# An antibody interface on a transmembrane protein 256 homolog

An arginine stands at the start of a short helical stretch of the target, with acidic residues just before it and a tyrosine, another arginine and a leucine close behind. The target is the transmembrane protein 256 homolog from Magnoliopsida, and the binder is an antibody Fv. All structures and binding outcomes here are computed predictions, with no assay behind them.

Target sequence: MDPRLWHKVAALSALGLGSYGAHGFKPKNPSYKEVWHTASLYHLVHTAALLAAPITSRPNIFGGLLTTGIVTFSGTCYAVAYLEDRTYSRLAPIGGFAFIGAWASLLF

Starting binder: VH: EVQLQESGPSLVKPSQTLSLTCSVTGDSVEFFPWSWIRKFPGNKLEYMGYILLFGYTDYHPSLKSRISITRDTSKNQYYLQLNSVTTEDTATYYCARTASGYWGQGTSVTVSS VL: DIVLTQSPATLSVTPGDSVSLSCRASQSVSDDLHWYQQKSHESPRLLIKYATTLLSGIPSRFSGSGSGTDFTLSINSVETEDFGMYFCQQVHSEARTFGGGTKLEIK

Predicted complex (target, then binder):
């Protein structure tokens, strides 16, 4: 997939899922609206960071790790909220390490 | 409709490995957390562990050294292996989708010489 | 290890009575507690997840409350189909410990 397409897919999905969270998401336990909001926040913030990938020294590593972090961290949080099943949160550290790796790659 | 069915031996000798199969229909073993639970004589339940997306597993701390939960997505099955069994592992073993109402009927396993 | 203590061990009631079953954790489990029902010759059935959330298909006469260390399963107007064993399970730690159970039986 073209790296420029990653930004567009990430941005459109972040806006769509954020809009769904605000207007369509009706969980049995209302606390899951906050989990969805956290997922959307991290999704959007790291999508914005992904715009900088082309100007970094290692665009494919930085962009790839950010994308992995978005999918595994925000995707995990969306799954927890939608299914109201916290078992999936066991996958969140994978996304956290991918984010750390992405930012660390700027040092080397 | 989601259905789970346990299968495997009803008798295992001490020090051997207990191997059980859970056959799943109506859902993919790839996506949801799939667990093993056992019920000892005297109505005591023990959660053994689960397998989740990407092959992530999590086990009861007392079983970590001898338990393995695996799956085969092409057969839509997941498996329990419990090594070095003793008579204290005699129980009814259940497979279940974690945090759901979907359980197998259970299979009785006796560990005896 | 987190120990869950269920009380009473046995509760004898007449259909139509309302009852409460207790589950006490040895340390805080936040709201990471599930309630199960197991009738004779059947597999356990999840009734309530995360202390208060009733599963789809479970009658509204069941409800859960509590957090931290003290949890209650309430059954408003017990029906004949409700008799059996009830277990709590904490999912706060890796052990995901079950309580010893409460037997709900006909008086």
């Amino acid at each position: 997939m073209d790296p420029r397409l990653w930004h567009k897919v990430a941005a459109l999905s972040a806006l769509g899922l954020g809009s769904y969270g605000a207007h369509g998401f009706k969980p049995k336990n209302p606390s899951y609206k906050e989990v969805w909001h956290t997922a959307s926040l991290y999704h959007l913030v790291h999508t914005a960071a992904l715009l900088a990938a082309p100007i970094t020294s290692r665009p494919n590593i930085f962009g790839g790790l950010l994308t992995t972090g978005i999918v595994t961290f925000s995707g995990t949080c969306y799954a927890v909220a939608y299914l109201e099943d916290r078992t999936y949160s066991r996958l969140a550290p994978i996304g956290g390490f991918a984010f750390i790796g992405a930012w660390a790659s700027l040092l080397f | 409709e989601v259905q789970l069915q346990e299968s495997g031996p009803s008798l295992v000798k001490p020090s051997q490995t207990l191997s059980l199969t859970c056959s799943v229909t109506g859902d993919s073993v790839e996506f949801f957390p799939w667990s093993w639970i056992r019920k000892f004589p005297g109505n005591k339940l023990e959660y053994m562990g689960y397998i989740l997306l990407f092959g992530y597993t999590d086990y009861h701390p007392s079983l970590k050294s001898r338990i393995s939960i695996t799956r085969d997505t092409s057969k839509n099955q997941y498996y329990l292996q419990l090594n070095s069994v003793t008579t204290e592992d005699t129980a009814t073993y259940y497979c279940a989708r974690t945090a759901s109402g979907y359980w197998g009927q259970g299979t009785s396993v006796t560990v005896s010489s | 290890d987190i120990v869950l203590t269920q009380s009473p061990a046995t509760l004898s009631v007449t259909p139509g009575d309302s009852v409460s079953l207790s589950c006490r954790a040895s340390q805080s489990v936040s709201d990471d507690l599930h309630w199960y029902q197991q009738k004779s010759h059947e597999s356990p059935r999840l009734l309530i997840k995360y202390a208060t959330t009733l599963l789809s298909g479970i009658p509204s006469r069941f409800s859960g409350s509590g957090s931290g260390t003290d949890f209650t399963l309430s059954i408003n107007s017990v029906e004949t189909e409700d008799f059996g064993m009830y277990f709590c399970q904490q999912v706060h730690s890796e052990a995901r410990t079950f309580g010893g159970g409460t037997k709900l039986e006909i008086k």

Binder residues carry HC for the heavy chain or LC for the light chain, numbered sequentially along each. Residues without a prefix belong to the target, so the arginine above is Arg86. Each mutant is built on and compared with the reference, the best design so far.

## The arginines and the edges of the site

Predicted affinity following HC p.Asp58Tyr and LC p.Tyr50Lys decreases sharply from that of the starting design. In the reference, HC Asp58 in CDR-H2 forms a salt bridge with Arg90, while LC Tyr50 in CDR-L2 rests against Arg86 and hydrogen-bonds to its backbone. The mutant cannot be placed reliably. Removing an acid beside one arginine and adding a positive charge beside the other could both contribute.

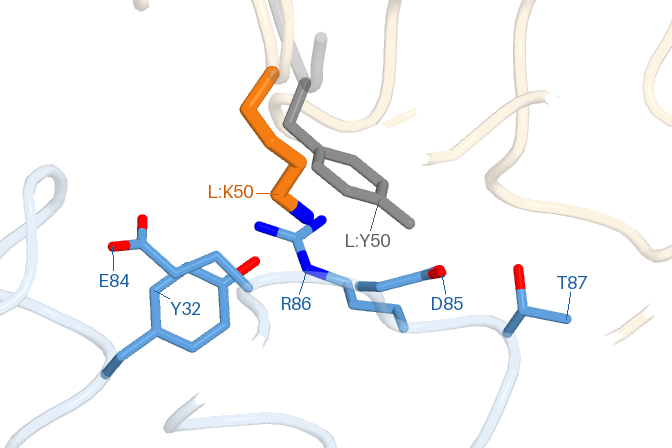
LC p.Tyr50Lys overlaid on the reference pose near Glu84, Asp85 and Arg86, with the old side chain gray, the new one orange and target residues blue. Here and below, any dashes link polar atoms that lie close in one sampled model; the text counts only contacts that most of the models share.

Swap in HC p.Phe54Trp and LC p.Thr53Asp, and the Fv ends up a stronger predicted binder. HC Trp54 in CDR-H2 keeps the phenylalanine's contact with Leu91 and extends its larger ring to Thr72, while HC Leu52 gains contact with Thr87. In CDR-L2, LC Asp53 trades packing against Lys28 for packing and a hydrogen bond with Asn29, though it lies near the like-charged Glu84. Either substitution could supply the gain, and both enter the reference.

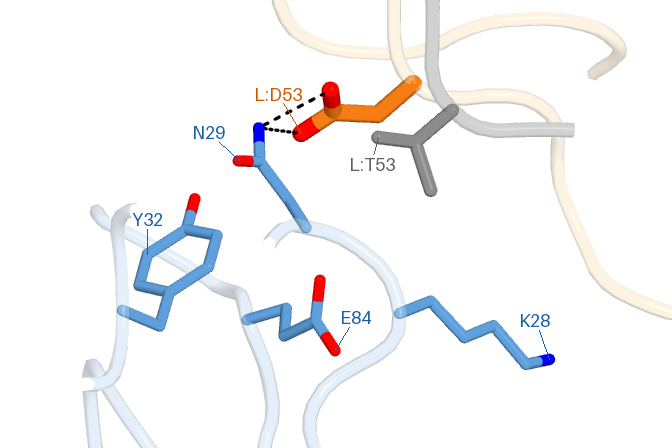
LC p.Thr53Asp with target Lys28, Asn29, Tyr32 and Glu84.

## Around Asp85 and Arg86

If the binder is given HC p.Ala99Ser, it will likely bind no differently. The alanine in CDR-H3 only grazes Asp85, whereas serine packs and hydrogen-bonds there, and HC Trp54 also reaches Thr76. The new bond may merely repay the cost of taking polar groups out of water. Alanine stays.

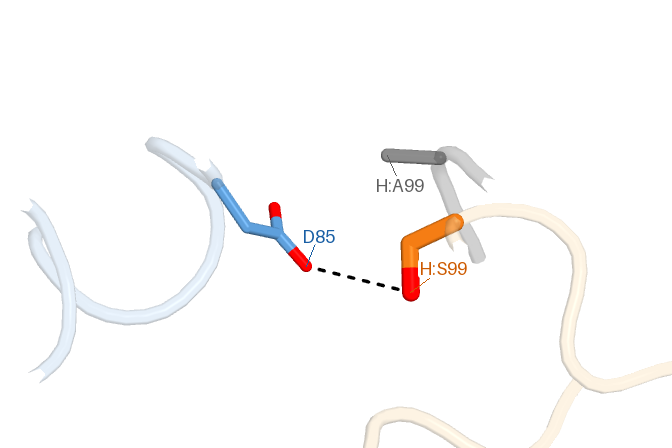
HC p.Ala99Ser beside target Asp85.

In terms of binding, LC p.Tyr50Glu with LC p.Arg96Tyr presumably makes the Fv far inferior to the reference. LC Arg96 in CDR-L3 only brushes Thr87, but LC Tyr50 holds Arg86, and without them no dependable pose emerges. Glutamate might seem a natural partner for Arg86, yet it gives up the ring and brings negative charge near Glu84 and Asp85. The second substitution may also be responsible.

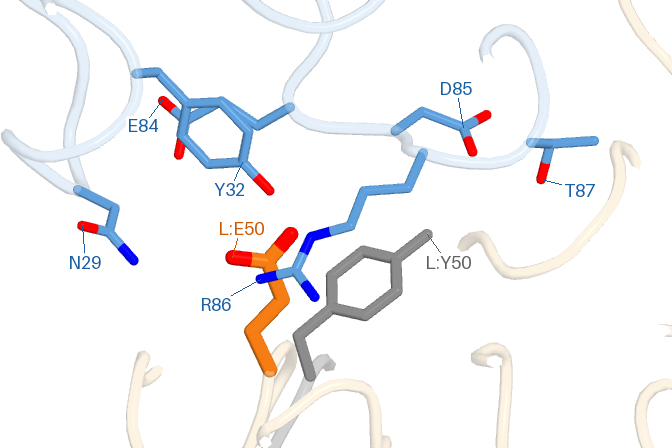
LC p.Tyr50Glu overlaid on the reference pose near target Glu84, Asp85, Arg86 and Thr87.

Computed affinity following LC p.Asp31Asn decreases. This CDR-L1 aspartate forms a salt bridge with Arg86, as does its neighbor LC Asp32. Asparagine is similar in shape and still hydrogen-bonds to the arginine, so the comparison suggests that the charge itself matters.

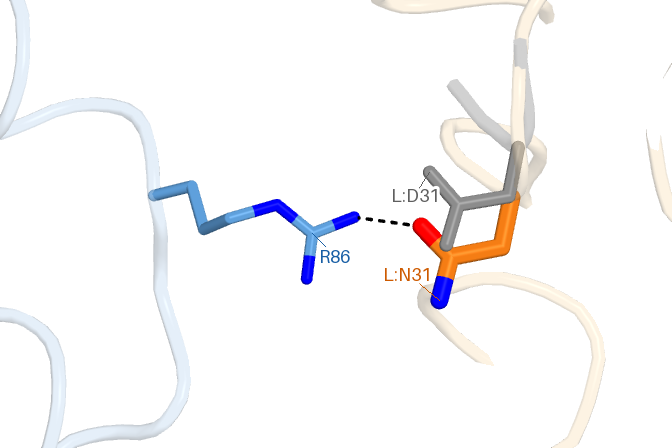
LC p.Asp31Asn beside target Arg86.

## Thr87 to Leu91, and the Lys28 loop

Swap in HC p.Tyr56Gln and the modelled binding ends up weaker. The CDR-H2 tyrosine lies against both Arg90 and Leu91, while glutamine retains only Leu91. HC Leu52 also loses Thr87. A new backbone hydrogen bond from HC Phe32 to Tyr88 and closer packing of HC Ala99 on Asp85 apparently cannot compensate. A flat ring probably covers the arginine better than a flexible amide does.

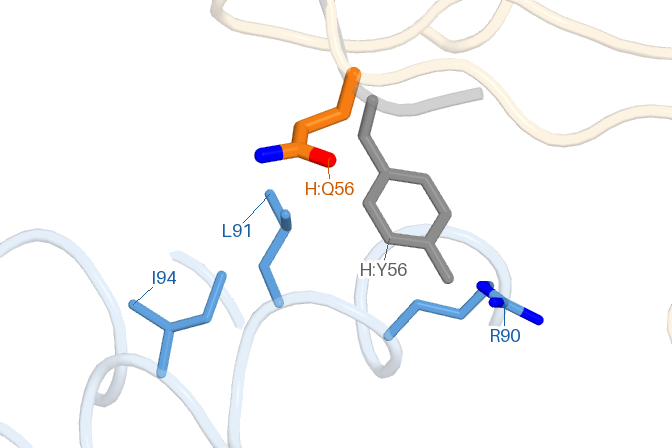
HC p.Tyr56Gln with target Arg90, Leu91 and Ile94.

Given HC p.Pro33Gly, the Fv will likely bind the target better. The CDR-H1 proline packs against Thr87 and Tyr88; glycine gives this up and makes a backbone hydrogen bond to Tyr88. Nearby, HC Leu53 gains contact with Tyr88, HC Thr98 hydrogen-bonds to Asp85, and HC Ala99 settles against Asp85. Removing the ring frees a backbone NH and plausibly lets the surrounding loops fit more closely. This mutant becomes the reference.

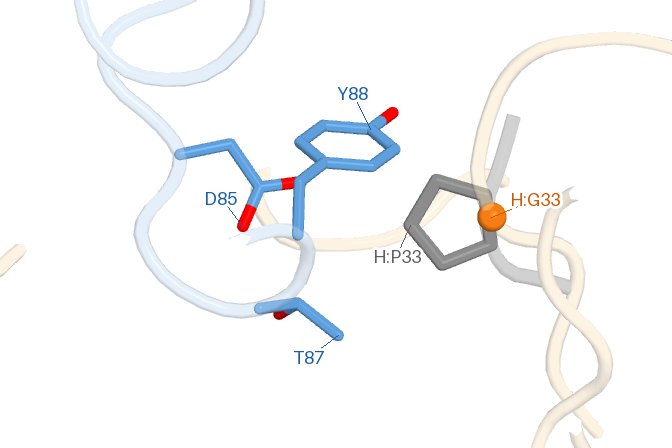
HC p.Pro33Gly with target Asp85, Thr87 and Tyr88.

For binding, LC p.Ser56Thr presumably leaves the Fv on par with the reference. Serine in CDR-L2 hydrogen-bonds to Lys28, whereas threonine hardly reaches it. This bond to a flexible lysine seems to be worth little. Serine is retained.

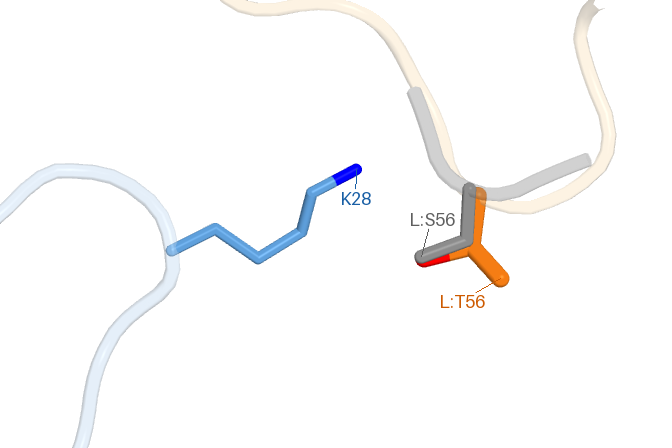
LC p.Ser56Thr beside target Lys28.

Predicted affinity following LC p.Glu94Tyr is maintained. The CDR-L3 glutamate makes only glancing contact with Arg90, and tyrosine packs against it. With HC Tyr56 and HC Asp58 already engaging that arginine, another ring may have little to add. The reference is unchanged.

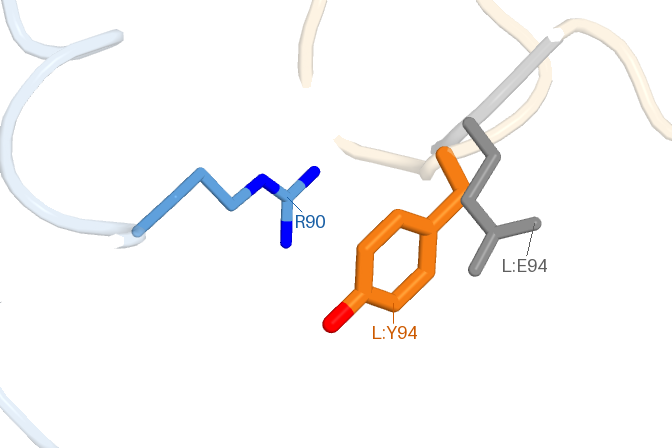
LC p.Glu94Tyr beside target Arg90.

Swap in HC p.Tyr50Phe and the Fv is expected to bind much like the reference. Either ring at this CDR-H2 position packs against Thr87, suggesting that the hydroxyl is dispensable. LC Arg96 loses the hydrogen bond it now makes to Thr87 and comes near the like-charged Arg90, at no evident net cost. Tyrosine stays.

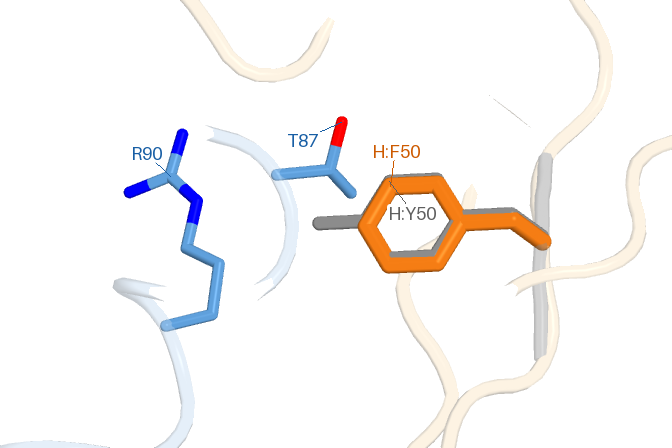
HC p.Tyr50Phe with target Thr87 and Arg90.

## Tyr88 and the acidic loop

If the binder is given HC p.Leu53Gly, it will likely bind far worse. This CDR-H2 leucine lies against Tyr88 and Leu91, and the mutant has no convincing pose. Glycine removes that nonpolar surface and may also loosen the loop that presents HC Leu52 and HC Trp54. Leucine is kept.

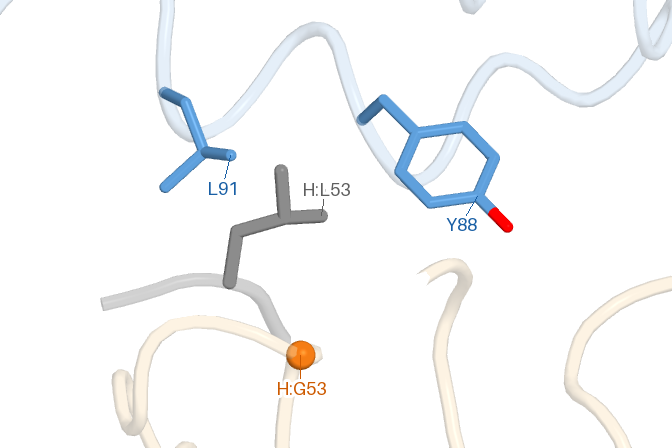
HC p.Leu53Gly overlaid on the reference pose near target Tyr88 and Leu91.

In binding terms, HC p.Gly33Tyr with HC p.Leu52Phe presumably puts the Fv well below the reference. HC Gly33 bonds to Tyr88 through its backbone, and HC Leu52 fits against Thr87, Tyr88 and Leu91. With aromatic rings at both positions, the placement becomes uncertain. Crowding is a reasonable explanation, though it cannot be assigned to one ring.

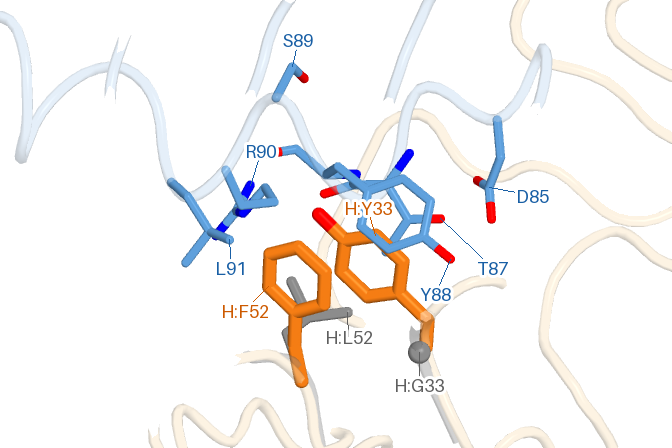
HC p.Gly33Tyr and HC p.Leu52Phe overlaid on the reference pose near target Thr87, Tyr88 and Leu91.

Computed affinity following HC p.Thr98Tyr and LC p.Lys49Tyr decreases steeply. HC Thr98 in CDR-H3 hydrogen-bonds to Asp85. LC Lys49, a framework residue, packs against Glu84 and hydrogen-bonds to the backbones of Leu83 and Glu84. No reliable pose is found for the mutant. Extra bulk, or the loss of positive charge beside an acidic loop, could account for this.

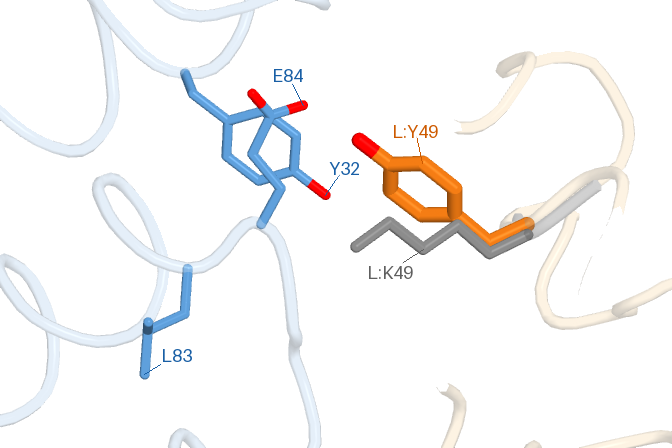
LC p.Lys49Tyr overlaid on the reference pose near target Tyr32, Leu83 and Glu84.

Swap in HC p.Gly33Val and the Fv ends up a weaker predicted binder. Valine keeps the backbone hydrogen bond to Tyr88 and adds packing against Thr87 and Tyr88. However, HC Leu52 loses Thr87, HC Leu53 loses Tyr88, HC Thr98 loses its bond to Asp85, and LC Arg96 approaches Arg90. Since both proline and valine trail glycine, a side chain here probably keeps its neighbors from seating fully.

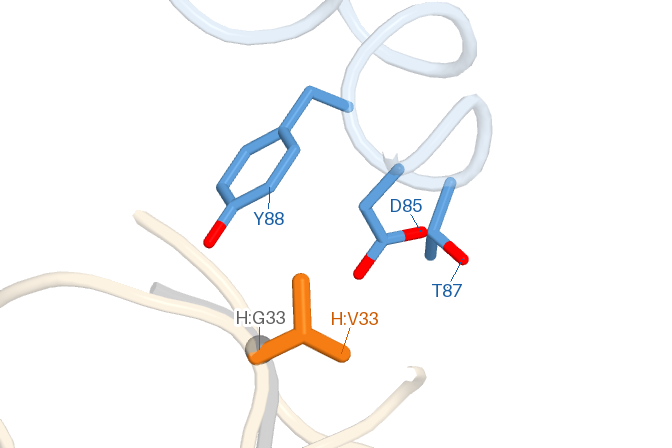
HC p.Gly33Val with target Asp85, Thr87 and Tyr88.

## The arginine partners and the Leu91 patch

Given HC p.Asp58Glu and LC p.Glu94Asp, the Fv will likely bind about as well as before. The longer HC Glu58 loses the salt bridge to Arg90 and makes no stable target contact. Meanwhile, LC Asp94 forms a salt bridge with Arg90, which the glutamate only skimmed. The effects may cancel, suggesting that either chain can supply the acid. Neither substitution is carried forward.

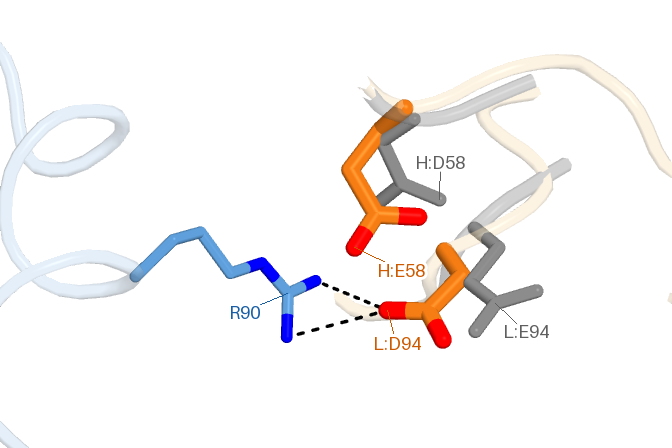
HC p.Asp58Glu and LC p.Glu94Asp around target Arg90.

For target binding, LC p.Tyr50Met with LC p.Arg96Asn presumably makes the Fv much inferior to the reference. The substitutions remove the tyrosine that packs and hydrogen-bonds at Arg86 and the arginine that hydrogen-bonds to Thr87, and the pose is no longer trustworthy. Positive, negative and neutral replacements of LC Tyr50 all accompany large predicted losses. That points to the tyrosine, although it is never changed alone.

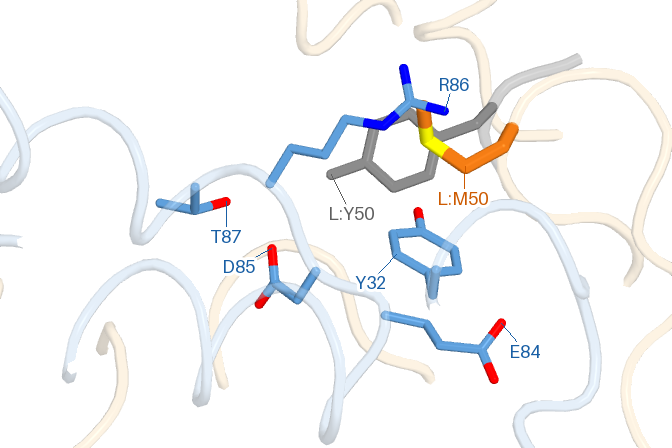
LC p.Tyr50Met overlaid on the reference pose near target Asp85, Arg86 and Thr87.

Predicted affinity following HC p.Leu53Pro and LC p.Ser56Asn increases. HC Pro53 preserves the leucine's contacts with Tyr88 and Leu91, LC Asn56 preserves the hydrogen bond to Lys28, and HC Trp54 now also reaches Val71. Unlike glycine, proline offers nonpolar surface and restrains the backbone, which may help position the tryptophan. The contributions cannot be separated, and both substitutions join the reference.

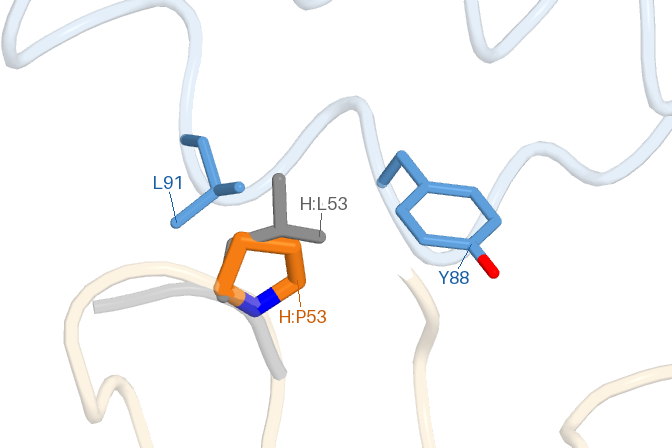
HC p.Leu53Pro with target Tyr88 and Leu91.

Swap in HC p.Pro53Lys and HC p.Trp54Ser, and the modelled binding ends up far weaker. Together, the proline and tryptophan cover Val71, Thr72, Tyr88 and Leu91. The mutant has no well-defined pose, plausibly because a charged side chain and a small polar one suit this largely nonpolar surface poorly.

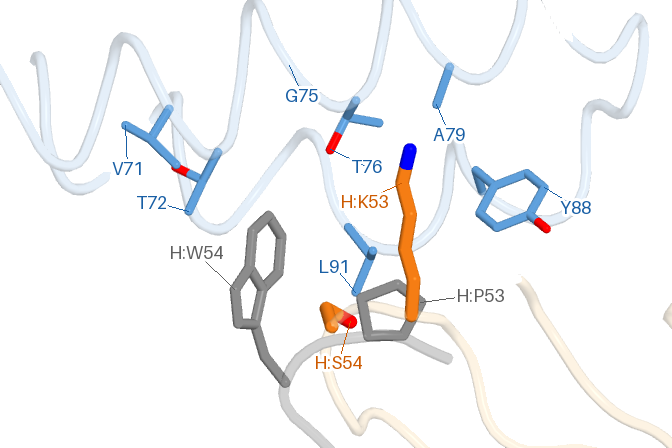
HC p.Pro53Lys and HC p.Trp54Ser overlaid on the reference pose near target Val71, Thr72, Tyr88 and Leu91.

## The whole interface

The best design carries HC p.Pro33Gly, HC p.Leu53Pro, HC p.Phe54Trp, LC p.Thr53Asp and LC p.Ser56Asn. It is predicted to bind far better than the starting Fv, with a confidently modelled interface.

Final binder: VH: EVQLQESGPSLVKPSQTLSLTCSVTGDSVEFFGWSWIRKFPGNKLEYMGYILPWGYTDYHPSLKSRISITRDTSKNQYYLQLNSVTTEDTATYYCARTASGYWGQGTSVTVSS VL: DIVLTQSPATLSVTPGDSVSLSCRASQSVSDDLHWYQQKSHESPRLLIKYATDLLNGIPSRFSGSGSGTDFTLSINSVETEDFGMYFCQQVHSEARTFGGGTKLEIK

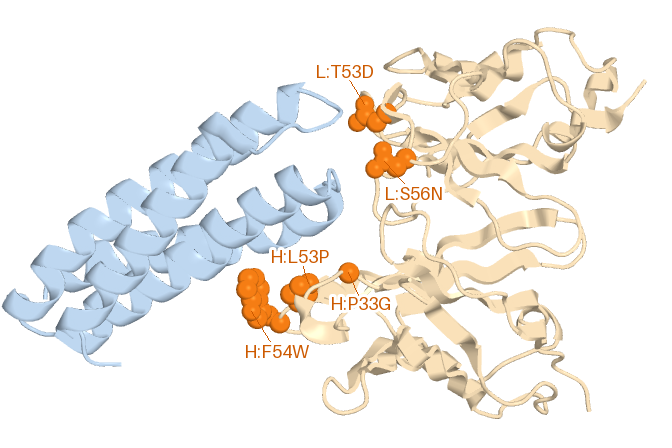
The final complex, with the target pale blue, the binder pale orange and side chains that differ from the start as orange spheres.

The predictions favor a binder that meets the target's arginines with both acids and aromatic rings. Arg86 takes LC Asp31, LC Asp32 and LC Tyr50, while Arg90 takes HC Tyr56 and an aspartate, here HC Asp58. Between and beyond them, Thr87, Tyr88 and Leu91 suit nonpolar side chains: a ring at HC position 50, then HC Leu52, HC Pro53 and HC Trp54, which extends to Val71 and Thr72. Glycine is preferred at HC position 33, apparently to allow a close approach to Tyr88.

The acidic loop is met by the hydrogen-bonding HC Thr98 and LC Lys49, though the evidence for them comes from a paired change. LC positions 56 and 94 and HC position 99 tolerate the alternatives tried. The predictions argue against neutralizing LC Asp31, removing the rings of LC Tyr50 or HC Tyr56, adding bulk at HC position 33, or stripping nonpolar surface from HC positions 53 and 54.